# A minibinder for protein-ribulosamine 3-kinase

The target, protein-ribulosamine 3-kinase from Rhodosorus marinus: MMHMSSAMDEIHEGKFGFVINNYLSLTPMDNRWTNDWSEFLARRMSLLLRSLFEPKVYARAPFKKDESSELINLTEKLIGSLKDRFADVPVKPSLLHGDLWIGNAGFTKDKAVVYDPACFFGHSEMDLAIMELFGGFTDKFYNAYHSRIPKAEGFEERSKIYKVYHYLNQLNLFGNEQVKVEVIKLLRELVES

The starting binder: MRSKDEVRVKNIRVYLDDGRVVIENDNKEDAGFFPIEIQDVLYEYLSGEEREIFKELLRRKRR

A model of the two together, with the target as the first chain:
Amino acid sequence: MMHMSSAMDEIHEGKFGFVINNYLSLTPMDNRWTNDWSEFLARRMSLLLRSLFEPKVYARAPFKKDESSELINLTEKLIGSLKDRFADVPVKPSLLHGDLWIGNAGFTKDKAVVYDPACFFGHSEMDLAIMELFGGFTDKFYNAYHSRIPKAEGFEERSKIYKVYHYLNQLNLFGNEQVKVEVIKLLRELVES
Amino acid sequence: MRSKDEVRVKNIRVYLDDGRVVIENDNKEDAGFFPIEIQDVLYEYLSGEEREIFKELLRRKRR
Repeated sequence: MMHMSSAMDEIHEGKFGFVINNYLSLTPMDNRWTNDWSEFLARRMSLLLRSLFEPKVYARAPFKKDESSELINLTEKLIGSLKDRFADVPVKPSLLHGDLWIGNAGFTKDKAVVYDPACFFGHSEMDLAIMELFGGFTDKFYNAYHSRIPKAEGFEERSKIYKVYHYLNQLNLFGNEQVKVEVIKLLRELVES
Repeated sequence: MRSKDEVRVKNIRVYLDDGRVVIENDNKEDAGFFPIEIQDVLYEYLSGEEREIFKELLRRKRR
């Protein structure tokens, strides 16, 4: 009996991306296969930043001039730092849900369920970041998860980066004023430390 | 074969229900299943046919 290449080898071959381009809610995602995680993440964050200033999106969530300057400057600094931040971080491609907030999770007495994934092969910590960002999951859940998969060194700092990513997507979709405040606060923590 | 509107891999079903993609675990409620781990299990076990069904389910956007 011959072992064929694993499904992982056929699908991602150690790369980040997905077999099809898809959507995170209404946001189109470029899932072109990429060897380096920091490069893949930078591409997605750059797209989300630039799309905020497309006329249709911007009209939904106008920024004050000093807000937009600060957001752009801090986000570009963060994006430019990603290669160094991940230089010593071994990121294994994992199939993510990609949109795992409490509204896309459920359960019965017998079964756990999730809904409407925006799948791609990426860093598993991104799914944890969106779950934490929007709430609804308990400390008991996170303690159980991390008892099996301990937080790697730098987890908390990377969680902030992934929350910026998810906040940028939320701004593209809805343009919430409180989210503008939160993402700038988080960016200052990451860039101006 | 068109009769398969779902993928079943180990304890996990993936199917379309009223325009939503659903991923559920058929294991017992507390059997160590976490929502985030469903995806890790799926990518290890997809066959060619199951992969095509899974991709088609994920292409759902409308409604």

The binder's third strand pairs with the target's backbone from A112 to D116. Its first helix lies against target L100, F141, Y145 and R148 and runs on toward M8, L95 and F121, while its second helix meets target F18, V19 and I20.

All structures and changes in binding described here come from computation, not experiment. Every mutation is in the binder, and each variant is made from and compared with the incumbent, the best design up to that point.

## The paired strand and its surroundings

What happens when two strand residues change along with a helix residue?

V22Y/E24I/D40T is expected to reduce affinity sharply. In the incumbent, V22 rests on target Y115, E24 forms a salt bridge with target K111, and D40 only grazes the target. Isoleucine cannot keep that charge pair, and tyrosine may crowd the strand, but the variant has no reliable placement in which to check either idea.

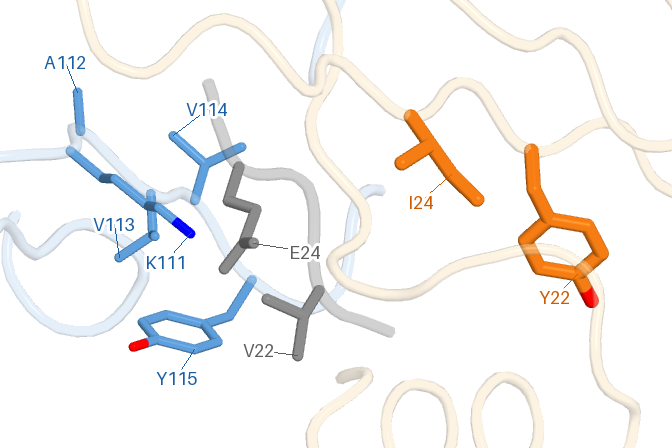
E24I and V22Y overlaid on the earlier pose near target K111, V113 and Y115, with old side chains gray, new ones orange and target residues blue. Dashes in these pictures mark polar contacts in a single prediction; a bond that most other predictions lack is treated as absent in the text.

Can leucine stand in for isoleucine on the strand?

I23L/K61Y is expected to reduce affinity. Binder I23 hydrogen-bonds to target V114 through the backbone and packs against V114 and P117, while K61 is peripheral. The variant cannot be docked with confidence, so neither mutation can be singled out.

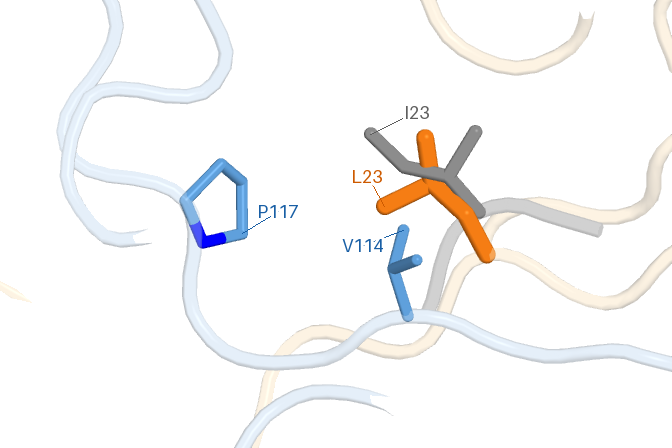
I23L beside target V114 and P117.

Do positions at the rim matter?

The expected effect of G19D/E44Y is lower affinity. Binder G19 only brushes target D116, and E44 only brushes target A7. An aspartate near D116 could be repelled, though the modelled complex is too uncertain to show it.

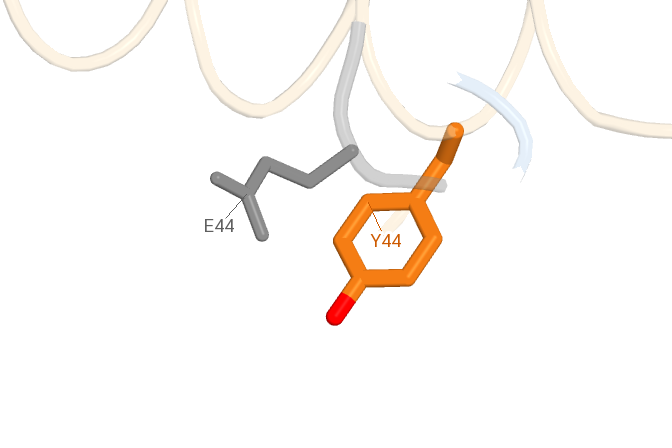
E44Y overlaid on the earlier pose, with no target residue near enough to draw.

What if charged residues at both ends of the strand are replaced?

R20M/D26A/D40H is expected to reduce affinity. Binder R20 forms a salt bridge with target D116 and a hydrogen bond with N104, and binder D26 pairs with target K111. Methionine and alanine can make neither charge pair, a plausible reason why no dependable pose emerges, although D40H may contribute.

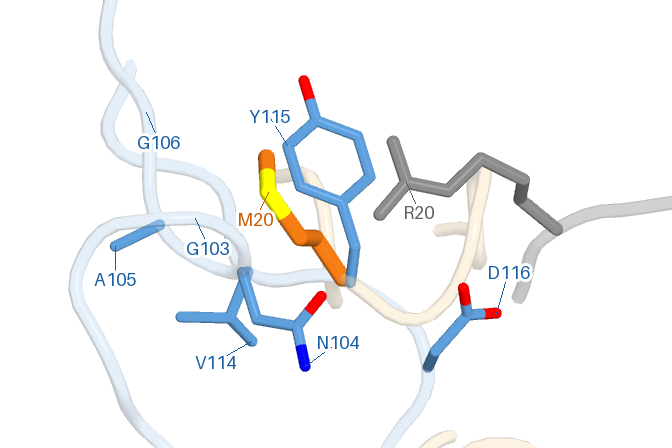
R20M overlaid on the earlier pose near target N104, Y115 and D116.

How does histidine fare at position 20?

With R20H/K61L, affinity is expected to fall. Histidine is shorter than arginine and mostly uncharged, so it probably cannot sustain the salt bridge to target D116. The pose is again unresolved, and the loss of binder K61, which lies just at the edge of target Y23, may also matter.

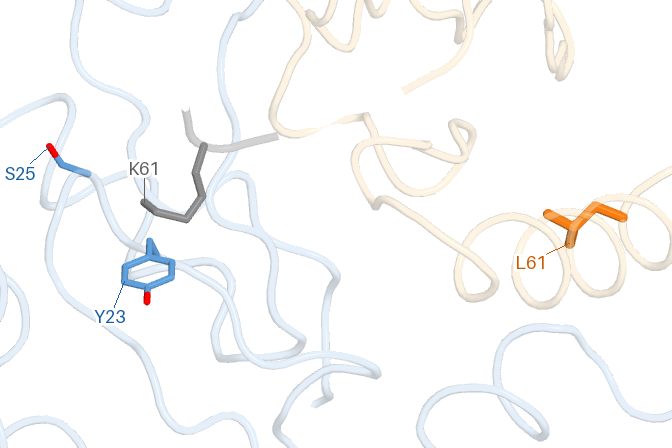
K61L overlaid on the earlier pose near target Y23 and S25.

## The helices and the loop after the strand

What do more aliphatic side chains do along the first helix?

Q39I/Y43M/K61I is expected to reduce affinity. In the incumbent, Q39 lies against target H97, and Y43 covers target M8, L95 and F121. No trustworthy pose shows what replaces these contacts. This variant also changes K61, so the helix mutations may not be the cause.

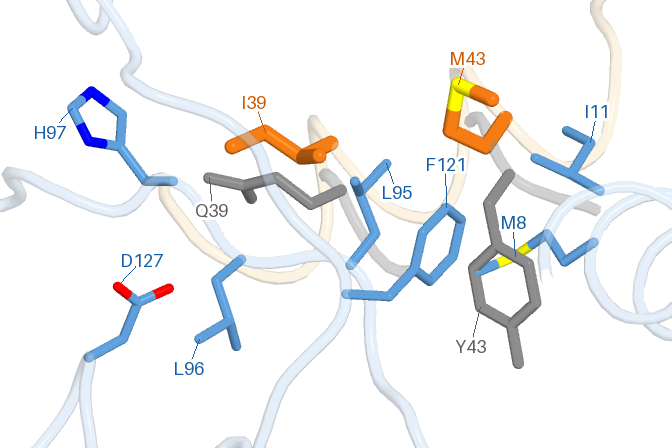
Q39I and Y43M near target M8, L95, H97 and F121.

What if the strand gains a ring and the helix loses one?

N25F/Y43K is expected to leave affinity about the same. F25 keeps the backbone hydrogen bond to target A112 and adds packing on A112 and V114. K43 retains only M8 of the tyrosine's partners. The binder shifts, bringing its R8 close to the like-charged target K111, and the gains and losses may cancel.

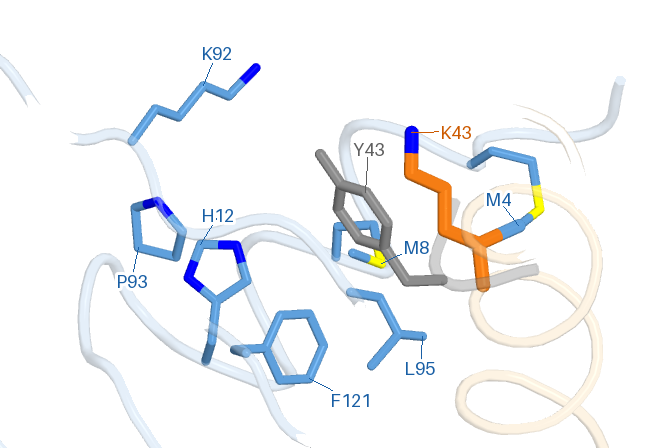
Y43K near target M8, L95 and F121.

What comes of changing the loop and the second helix together?

A31S/K55I is expected to enhance affinity greatly, and it becomes the incumbent. Position 31 has no lasting contact before or after. I55 packs on target V19, as the lysine did, and a nonpolar side chain plausibly suits that hydrophobic neighbor better. The contacts alone do not explain so large a gain, and serine's share is unknown.

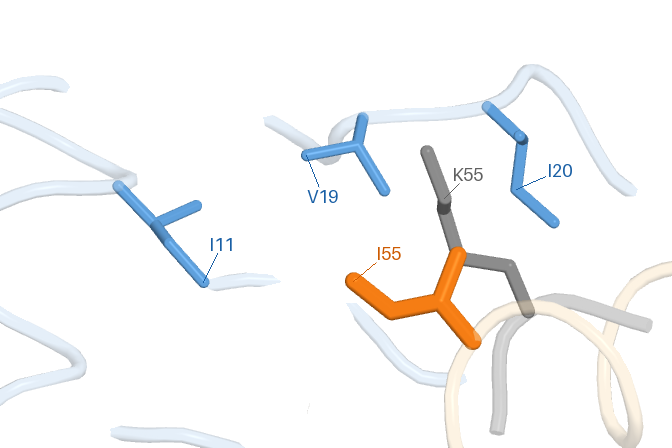
K55I near target I11, V19 and I20.

What happens when the first helix loses one proline and gains another?

Affinity is expected to rise with P35L/Y43P, which is carried forward. Where P35 touches target L100 in the incumbent, L35 also reaches F141 and Y145, apparently filling this hydrophobic patch more fully. P43 keeps contact with target L95 and F121 but gives up the tyrosine's packing on M8 and its hydrogen bonds to D9 and H12. The binder also shifts, with its I36 meeting target R148, so the benefit may come partly from the new seating.

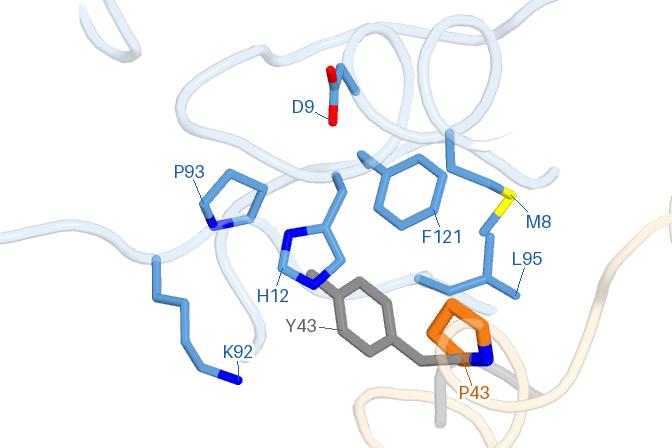
Y43P near target M8, D9, H12, L95 and F121.

How does rearranging the acidic residues play out?

N27D/D30V/D40E is expected to enhance affinity and takes over as the incumbent. D27 makes a backbone hydrogen bond with target A112, where the asparagine had no stable contact. Position 30 leaves target A144 for A105 and A112, small nonpolar residues that should suit valine. E40 preserves the salt bridge to target K92 and the hydrogen bond to S94 that D40 makes by this stage. Binder E29 also gains a salt bridge with target K140. The loop seems better seated, though no mutation is tested alone.

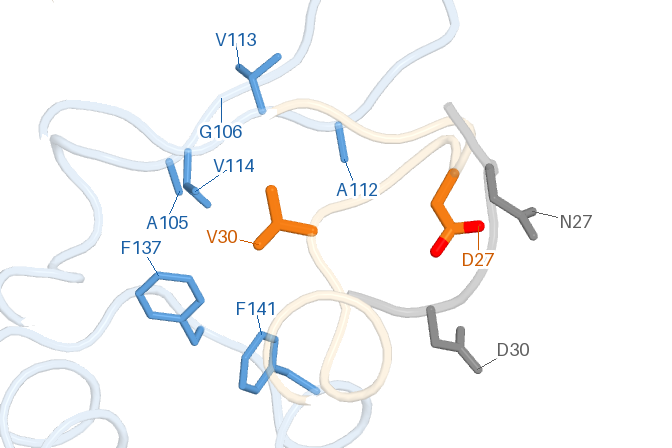
D30V and N27D near target A105, A112 and V114, with the old binder overlaid on the new pose.

Does position 33 need its ring?

F33G/R63F is expected to make little difference to affinity, so the incumbent stays. F33 packs on target A144 and R148, whereas glycine scarcely reaches R148. Position 63 skims target L26 in either form. The ring's contacts appear dispensable here, perhaps offset by new packing of binder V30 on target V114.

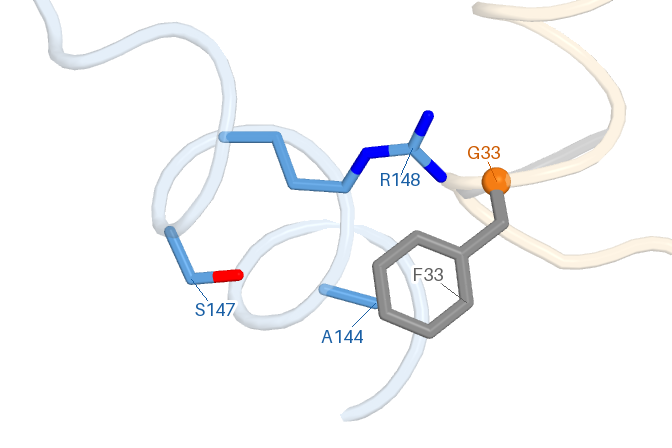
F33G near target A144, S147 and R148.

What does a larger side chain do at position 30?

No clear change in affinity is expected from I23M/V30F, and it is not kept. M23 reproduces the isoleucine's contacts with target V114 and P117. F30 extends beyond target A105 and A112 to F107, V114, F137 and F141, but binder L46 loses its hold on target M8. There is room for a ring, yet the extra contact brings no net gain in this pairing.

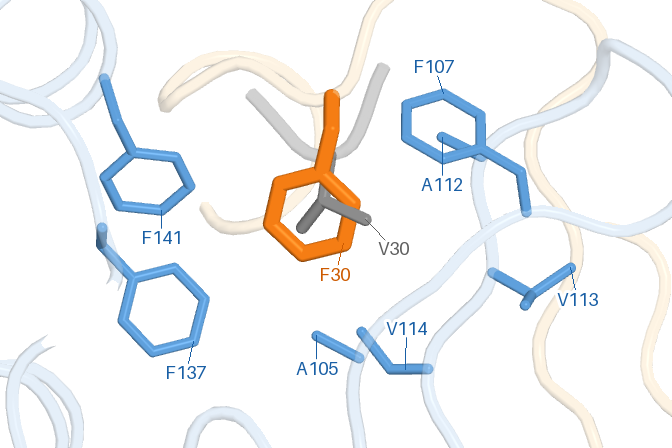
V30F among target A105, F107, A112, V114, F137 and F141.

What if both phenylalanines and a glutamate in the first helix are replaced?

F33I/F34S/E40L is expected to reduce affinity substantially. I33 keeps target A144 but loses R148. Serine gives up nearly all of F34's packing on target A112, V113 and V114, and leucine loses E40's links to target K92 and S94. Since glycine is tolerated at 33, the contacts lost at 34 and 40 are the likelier causes, though the shape of isoleucine could matter too.

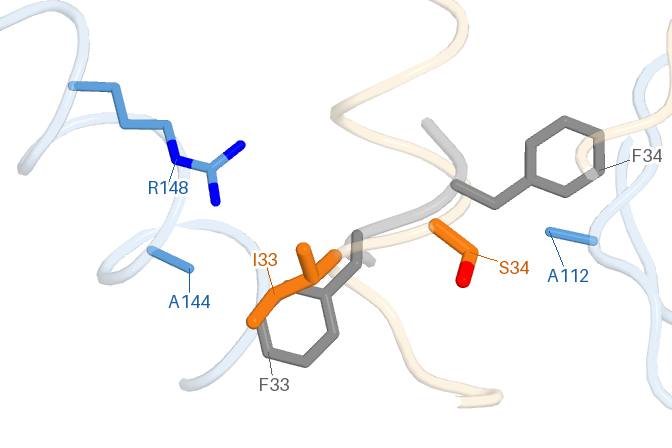
F33I and F34S near target A112, A144 and R148, with the old binder overlaid on the new pose.

How does valine at 33 combine with tyrosine in the second helix?

A large drop in affinity is expected for F33V/F54Y. V33 touches target R148 but not A144. Position 54 moves from target M8 to L95, and binder L46 loses its backbone hydrogen bond to M8. The added hydroxyl may disturb this nonpolar corner. Alternatively, beta-branched residues such as valine and isoleucine may fit poorly at 33.

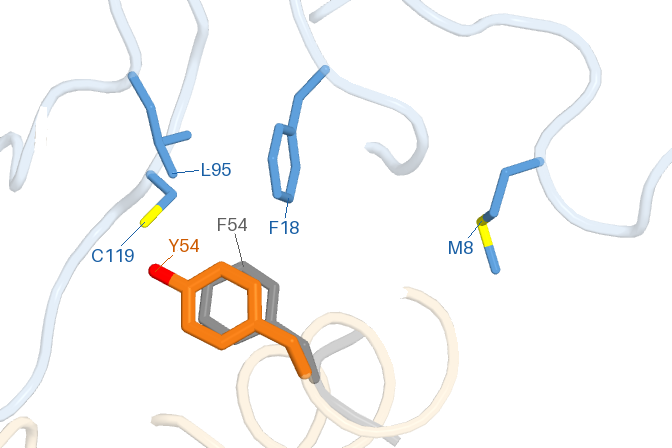
F54Y near target M8, F18, L95 and C119.

What follows from a proline in the loop and an isomer swap at 35?

D26P/L35I is expected to reduce affinity steeply. D26 is by now only marginally in touch with target K111, and proline makes no persistent contact. I35 loses all of leucine's packing on target L100, D127, F141 and Y145. The binder shifts, and its E40 parts from target K92. Either branching near the helix backbone or a stiffened loop could be responsible.

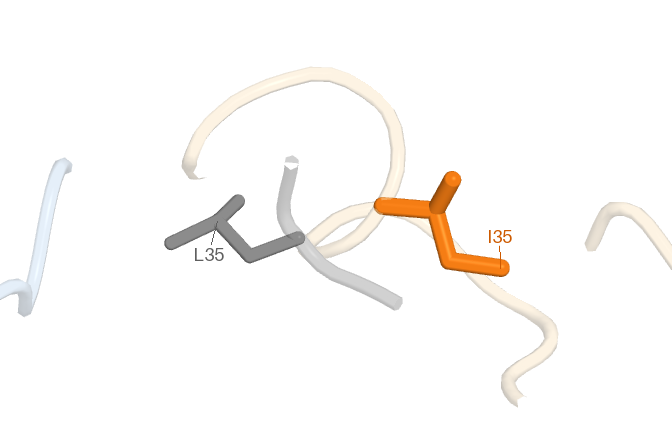
L35I with the old binder overlaid on the new pose and no target residue close enough to draw.

What do longer loop side chains do alongside leucine at 36?

D27E/S31K/I36L is expected to reduce affinity. E27 lacks the aspartate's backbone hydrogen bond to target A112, and K31 picks up contact with target F107. L36 has the same partners as isoleucine, target Y145, R148 and I149. Binder E29 and V30 both lose contacts, which suggests that the loop is displaced.

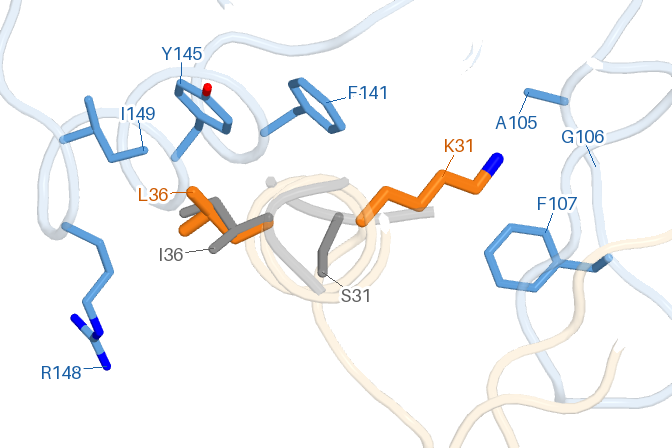
I36L and S31K near target F107, Y145, R148 and I149.

## The whole interface

The best design carries N27D/D30V/A31S/P35L/D40E/Y43P/K55I. It has a confidently modelled interface and is expected to bind much more strongly than the starting binder.

Its sequence: MRSKDEVRVKNIRVYLDDGRVVIENDDKEVSGFFLIEIQEVLPEYLSGEEREIFIELLRRKRR

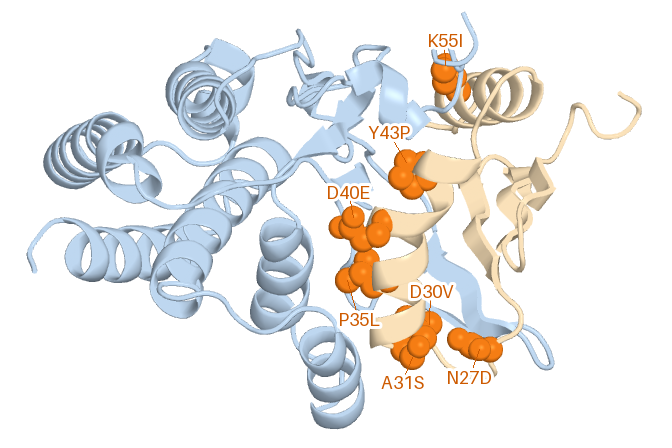
The final complex, with the target pale blue, the binder pale orange and side chains that differ from the start as orange spheres.

What does this target want from a binder?

The predictions favor a strand paired with target A112 to D116, with nonpolar side chains at binder positions 21 to 23, flanked by R20 facing target D116 and E24 facing target K111. In the following loop, they favor aspartate at 27, an acid at 29 for target K140, and a hydrophobic residue at 30, where valine suffices.

In the first helix, the favored pattern is F34 against the target strand, L35 in the patch formed by target L100, F141 and Y145, and an aliphatic residue at 36. Q39 supplies hydrogen bonds to target D127 and Y145, an acid at 40 meets target K92, and P43 rests on target L95 and F121. The second helix offers nonpolar F54, I55 and L58 to target M8, V19 and F18.

Because mutations come in groups, the warnings are tentative. The predictions disfavor variants that remove the charge pairs at 20, 24 or 40, shrink F34, put beta-branched residues at 33 or 35, place tyrosine at 54, or unseat the loop from target A112.